An aspartate, wedged in sequence between a phenylalanine and an arginine, marked a helix of the target, an AsnC-family transcriptional regulator from Litoreibacter albidus. The binder was a 122-residue nanobody, numbered sequentially along its chain rather than by an antibody scheme. Every structure and binding outcome below came from computation, not measurement.

Target sequence: MSKMVETNHPVDQMDRKILRALQLDASLSQRDLADKVGMSQSACWRRLKALRDSGVINGQTIRINPQRVGLGLTVFVMVRTKHHSSDWLRLFRQKISAIPNVIDFYRIAGEYDYMFKVMAKDMNDFDRVYQLIIAKVDLDAVTSYITMEAIADQKDLPI

Starting nanobody: QVQLVESGGGVVQAGGSLRLSCAASGSNVKFILMAWYRQAPGNVRRLVAAISYGNGKTNYEDSVRGRFTISRDNAENTVSLQMNSLKPEDTAIYYCNVFSMDLSTYLMKHSWGQGTQVTVSS

The starting design, which had no reliably modelled pose, served as the first running best.

## Mutant 1: Ser52→Asn + Met108→Tyr

Ser52→Asn + Met108→Tyr reduced predicted binding relative to the running best. The mutations enlarged a polar CDR2 residue and added an aromatic ring to CDR3. Neither design docked convincingly, so contacts could not explain the loss.

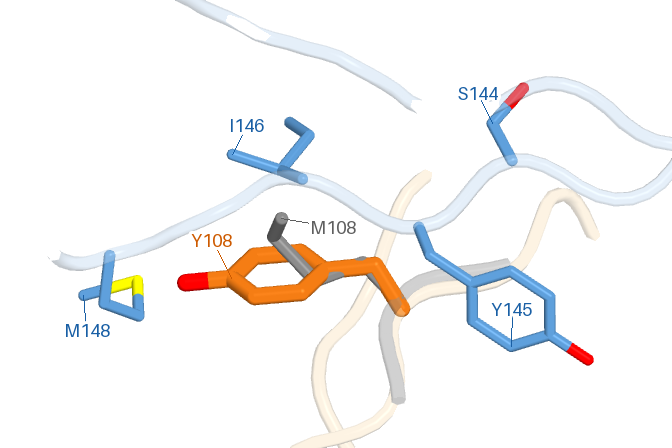
Met108→Tyr in the superimposed designs near target Ser144, Tyr145, Ile146 and Met148, with the old side chain gray, the new one orange and target residues blue. In every panel, a dashed line is a polar contact in that particular model; only those that persist from model to model count as bonds in the text.

## Mutant 2: Phe99→Ser + Tyr106→Arg

Against the running best, Phe99→Ser + Tyr106→Arg lost on predicted affinity. CDR3 gave up two aromatic rings and gained a positive charge, but the pose remained uncertain and neither mutation could be singled out.

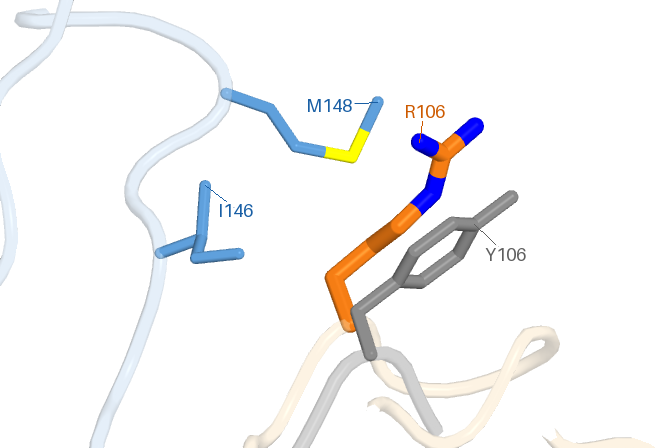
Tyr106→Arg with target Ile146 and Met148.

## Mutant 3: Asn55→Ile

Asn55→Ile weakened modelled binding. A branched hydrocarbon replaced a hydrogen-bonding amide in CDR2, again without a dependable pose to interpret.

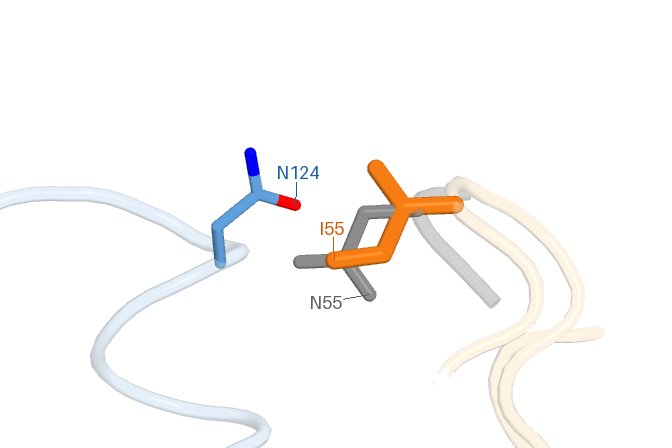
Asn55→Ile with target Asn124.

## Mutant 4: Leu33→Tyr

The Leu33→Tyr mutant showed poorer predicted binding. The bulkier, more polar CDR1 side chain left the placement of the nanobody unresolved, and the starting design remained the running best.

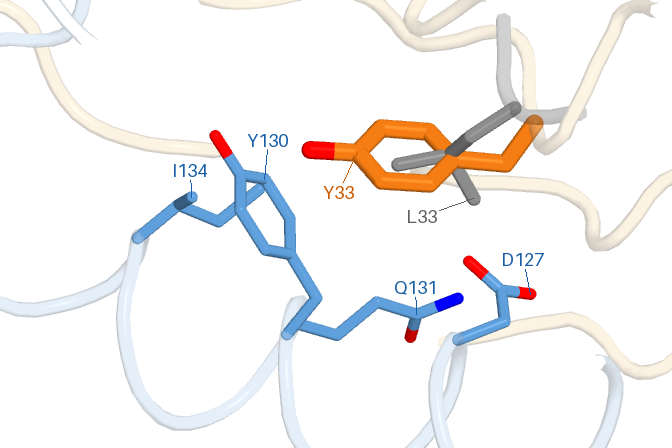
Leu33→Tyr with target Asp127, Tyr130, Gln131 and Ile134.

## Mutant 5: Lys57→Arg

Predicted affinity for Lys57→Arg went up sharply, and a credible pose emerged. In CDR2, Arg57 formed a salt bridge with target Asp127, lay against target Arg128 and hydrogen-bonded through its own backbone to target Gln131. Lysine carried the same charge, so the advantage probably came from arginine's longer reach and flat guanidinium group, which can donate several hydrogen bonds. This mutant became the running best.

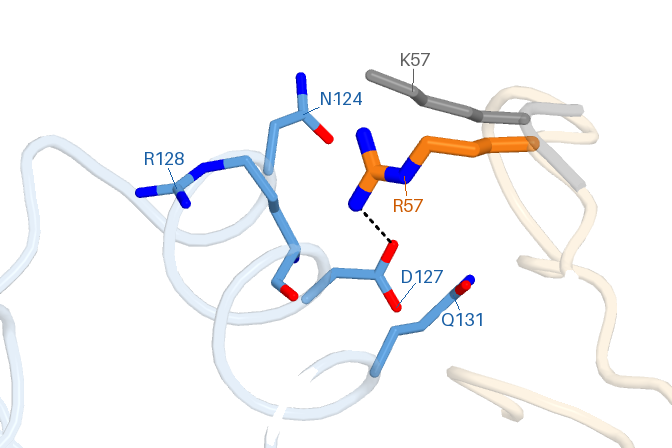
Lys57→Arg with target Asn124, Asp127, Arg128 and Gln131.

## Mutant 6: Ile51→Thr + Tyr106→Phe

Ile51→Thr + Tyr106→Phe did essentially nothing to predicted binding. Before and after, binder position 51 only grazed target Gln131, and position 106 only brushed target Ser144 and Ile146, suggesting that both were peripheral. Binder Asn55 gained a hydrogen bond to target Asn124, but the mutations were not retained.

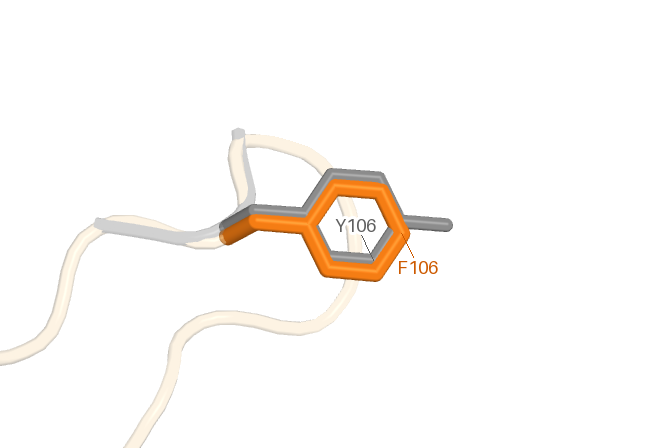
Tyr106→Phe, with no target residue close enough to be drawn.

## Mutant 7: Leu33→Asp + Leu107→Val

Leu33→Asp + Leu107→Val lost heavily to the running best on computed affinity, and the pose became unreliable. Binder Leu33 had rested against target Gln131, and Leu107 in CDR3 against target Tyr145. Either a charge in the first contact or a shorter side chain in the second could have been responsible.

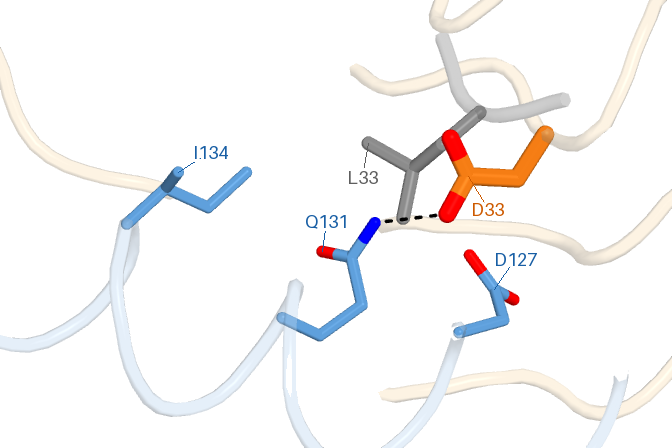
Leu33→Asp with target Asp127, Gln131 and Ile134.

## Mutant 8: Ile32→Leu

Ile32→Leu improved predicted binding. Both side chains at this CDR1 position made only marginal contact with target Met123 and Asp127, so direct packing did not explain the gain. Elsewhere, binder Asn55 gained a hydrogen bond to target Asn124, Arg57 gained one to that residue's backbone, and His110 packed against target Ala141. Binder Arg45 lost its salt bridge with target Asp140. Moving the side-chain branch may have let the nanobody settle differently. Leu32 was carried forward.

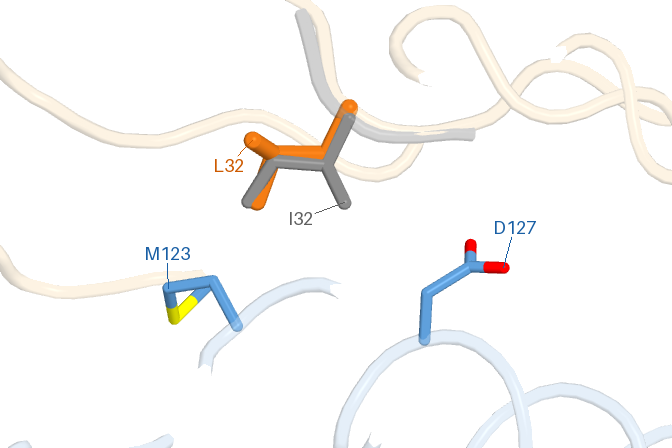
Ile32→Leu with target Met123 and Asp127.

## Mutant 9: Phe99→Tyr

The Phe99→Tyr mutant showed essentially unchanged predicted binding. The CDR3 ring still packed against target Phe126 and Tyr130, and tyrosine added a hydrogen bond to target Ser144. However, binder Met108 lost contact with target Phe126, as did His110 with target Ala141, which may have offset the new bond. The running best stood.

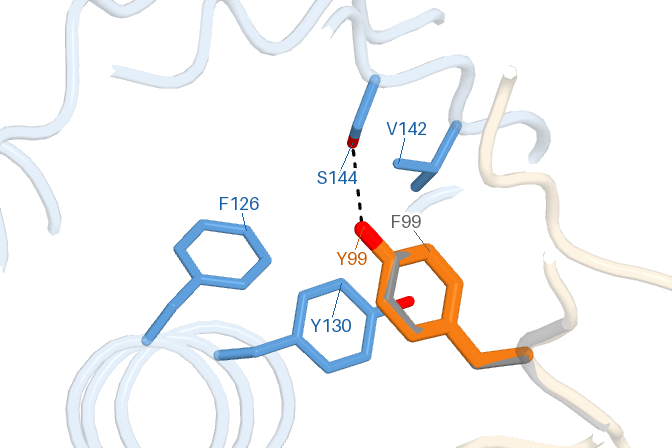
Phe99→Tyr with target Phe126, Tyr130, Val142 and Ser144.

## Mutant 10: Arg57→Leu

Predicted affinity for Arg57→Leu went down steeply, and no trustworthy pose remained. Arg57 had paired with target Asp127, bonded to the backbone of target Asn124 and packed along target Arg128 and Gln131. Leucine could supply neither the charge nor the side-chain hydrogen bond, the likely reason for the loss.

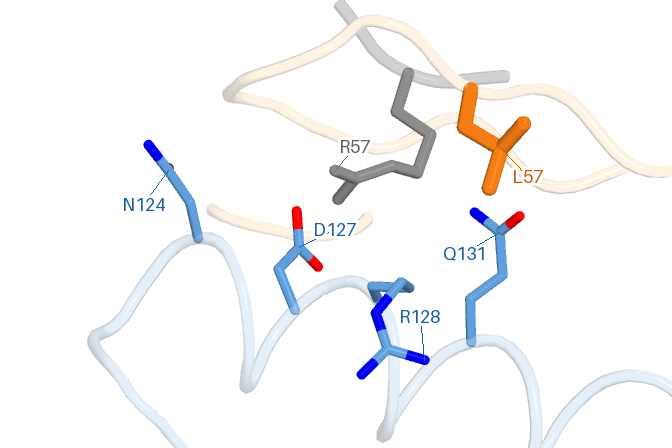
Arg57→Leu with target Asn124, Asp127, Arg128 and Gln131.

## Mutant 11: Arg57→Asn

Arg57→Asn greatly reduced modelled binding relative to the running best. Of the arginine's contacts, only the bond from its backbone to target Gln131 survived, and binder Asn55 also lost its bond to target Asn124. A short, neutral amide was apparently no substitute for a long cation reaching target Asp127.

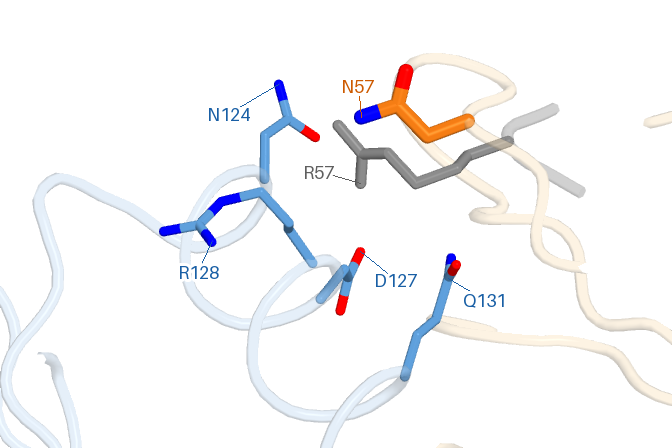
Arg57→Asn with target Asn124, Asp127, Arg128 and Gln131.

## Mutant 12: Arg57→Pro

Against the running best, Arg57→Pro lost on predicted affinity. Like asparagine, proline kept only the backbone bond to target Gln131, and the bond between binder Asn55 and target Asn124 disappeared. The decline was smaller than with leucine or asparagine, possibly because binder Leu33 gained packing against target Ile134. Arg57 was retained.

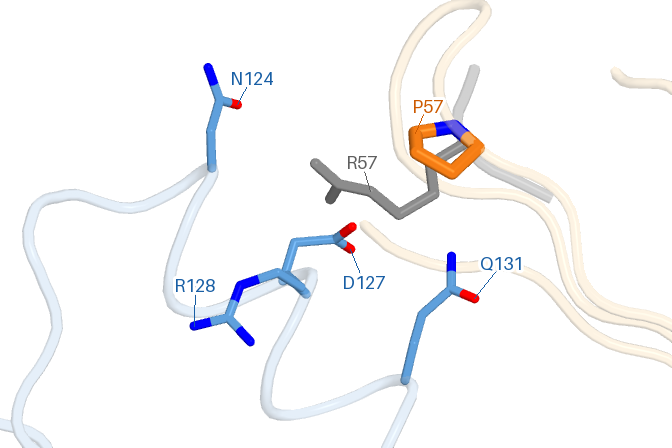
Arg57→Pro with target Asn124, Asp127, Arg128 and Gln131.

## Mutant 13: Leu33→Lys

Leu33→Lys severely weakened predicted binding. The leucine had packed against target Gln131, whereas the mutant could not be placed with confidence. Together with the earlier tyrosine result, this suggested that the position suited a medium-sized nonpolar side chain better than a charged or bulky one.

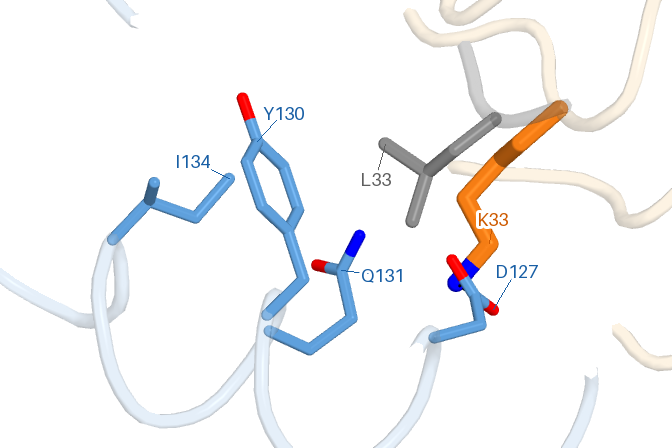
Leu33→Lys with target Asp127, Tyr130, Gln131 and Ile134.

## Mutant 14: Phe99→Tyr + His110→Met

The Phe99→Tyr + His110→Met mutant showed better predicted binding. Tyr99 again kept the packing against target Phe126 and Tyr130 and added a hydrogen bond to target Ser144. In CDR3, Met110 preserved the histidine's packing against target Ala141 and Val142 and its backbone-to-backbone bond with Val142, but no longer touched target Leu139. Binder Leu107 gained contact with target Thr143, while Arg57 gained a bond to target Asn124 and lost its backbone bond to target Gln131.

Because Phe99→Tyr alone had tied in the same background, Met110 appeared to make the difference, although it was never tested without Tyr99. A flexible, nonpolar side chain may have suited this hydrophobic stretch of strand better than an imidazole. Both mutations were carried forward.

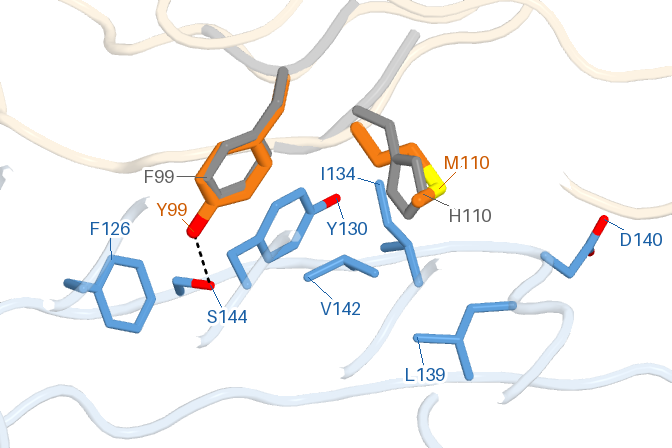
His110→Met and Phe99→Tyr with target Phe126, Tyr130, Ile134, Leu139, Asp140, Val142 and Ser144.

## Mutant 15: Asn55→Tyr

Predicted affinity for Asn55→Tyr stayed about the same. The asparagine had hydrogen-bonded to target Asn124, while the tyrosine bonded to that residue's backbone and packed against target Met123, Asn124 and Asp127. Binder Ser52, however, lost its bonds to target Asp127 and Gln131, perhaps cancelling the added packing. Asn55 was kept.

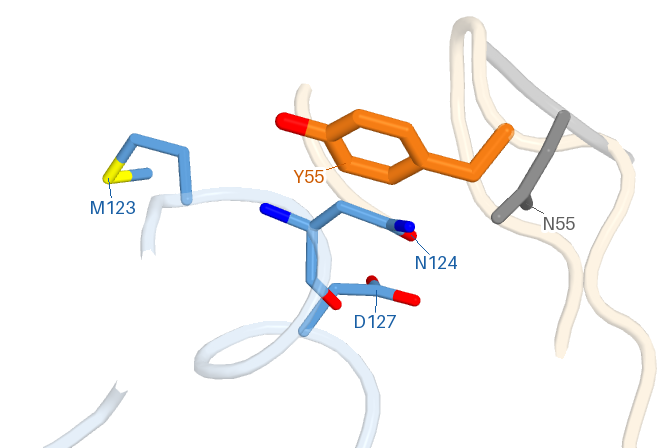
Asn55→Tyr with target Met123, Asn124 and Asp127.

## Mutant 16: Asn59→Val

Asn59→Val made essentially no difference to computed binding. Either residue at this CDR2 position only skimmed target Gln131 and Ala135, consistent with a tolerant site at the rim. Binder Leu33 gained contact with target Ile134, and Arg57 exchanged a bond to target Asn124 for a backbone bond to target Gln131. The mutation was not adopted.

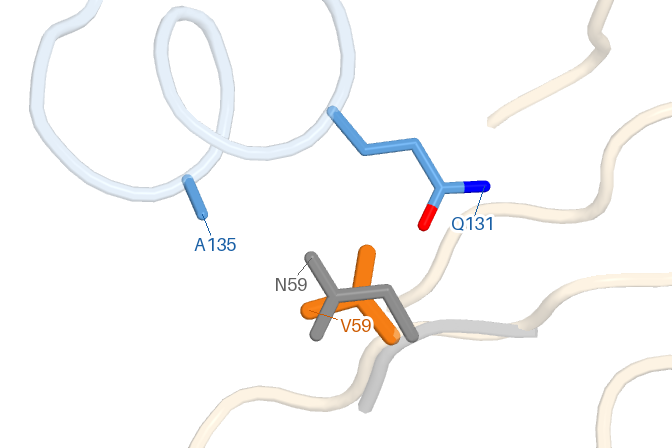
Asn59→Val with target Gln131 and Ala135.

## Mutant 17: Leu107→Asp

Against the running best, Leu107→Asp lost by a wide margin on predicted affinity, and the pose became uncertain. The leucine had covered target Thr143 and Tyr145. A short carboxylate probably offered too little nonpolar surface and was costly to shield from water there.

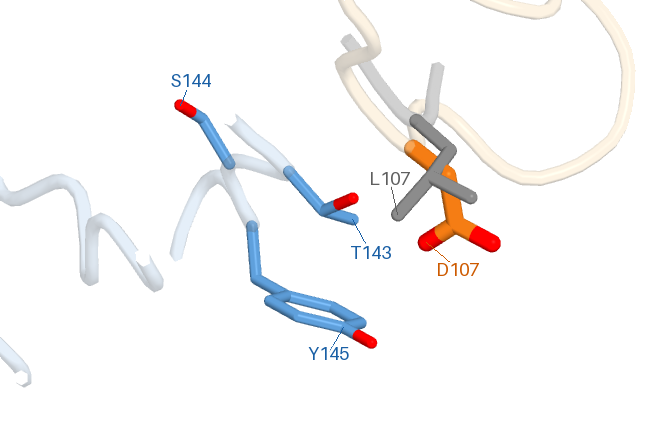
Leu107→Asp in the superimposed designs, with target Thr143, Ser144 and Tyr145.

## The overall best design

Mutant 14 was the overall best, carrying Ile32→Leu + Lys57→Arg + Phe99→Tyr + His110→Met. It had a confidently modelled interface and far better predicted binding than the start.

Final nanobody: QVQLVESGGGVVQAGGSLRLSCAASGSNVKFLLMAWYRQAPGNVRRLVAAISYGNGRTNYEDSVRGRFTISRDNAENTVSLQMNSLKPEDTAIYYCNVYSMDLSTYLMKMSWGQGTQVTVSS

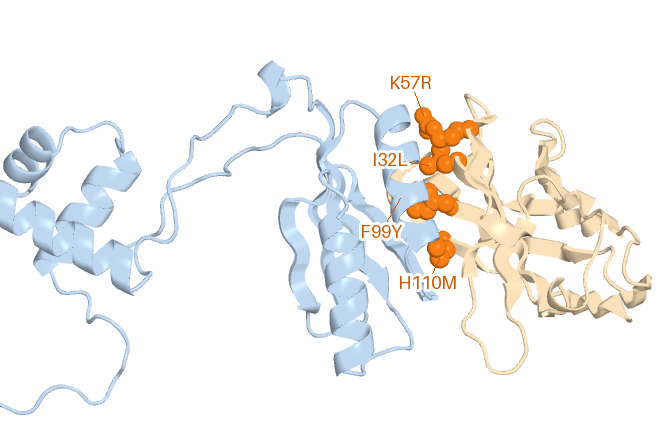
The whole final complex, with the target pale blue, the binder pale orange and side chains that differ from the start shown as orange spheres.

## What the target wanted

On the target helix, the predictions favored arginine at binder position 57, pairing with target Asp127 and bonding to Asn124. Lysine, leucine, asparagine and proline all fared worse. Binder Ser52 and Asn55 supplied neighboring hydrogen bonds, although tyrosine was tolerated at 55. Binder Leu33 covered target Tyr130 and Gln131, and leucine was preferred to isoleucine at 32, probably for indirect reasons.

Along the target strand, the predictions favored nonpolar side chains on a CDR3 whose backbone bonded to the target, with binder Met108 paired to Ser144 and Met110 to Val142. Binder Leu107 covered target Thr143 and Tyr145, while the ring of Tyr99, retained together with Met110, packed against target Phe126 and Tyr130. The framework contributed contacts that were not tested by mutation: Arg45 formed salt bridges with target Asp138 and Asp140, Leu47 packed against target Ile134 and Ala135, and Trp112 bonded to the backbone of target Asp140.

The peripheral changes tried together at binder positions 51 and 106, and alone at 59, offered no computed gain. The predictions argued most strongly against replacing Arg57, putting lysine at position 33 or putting aspartate at position 107.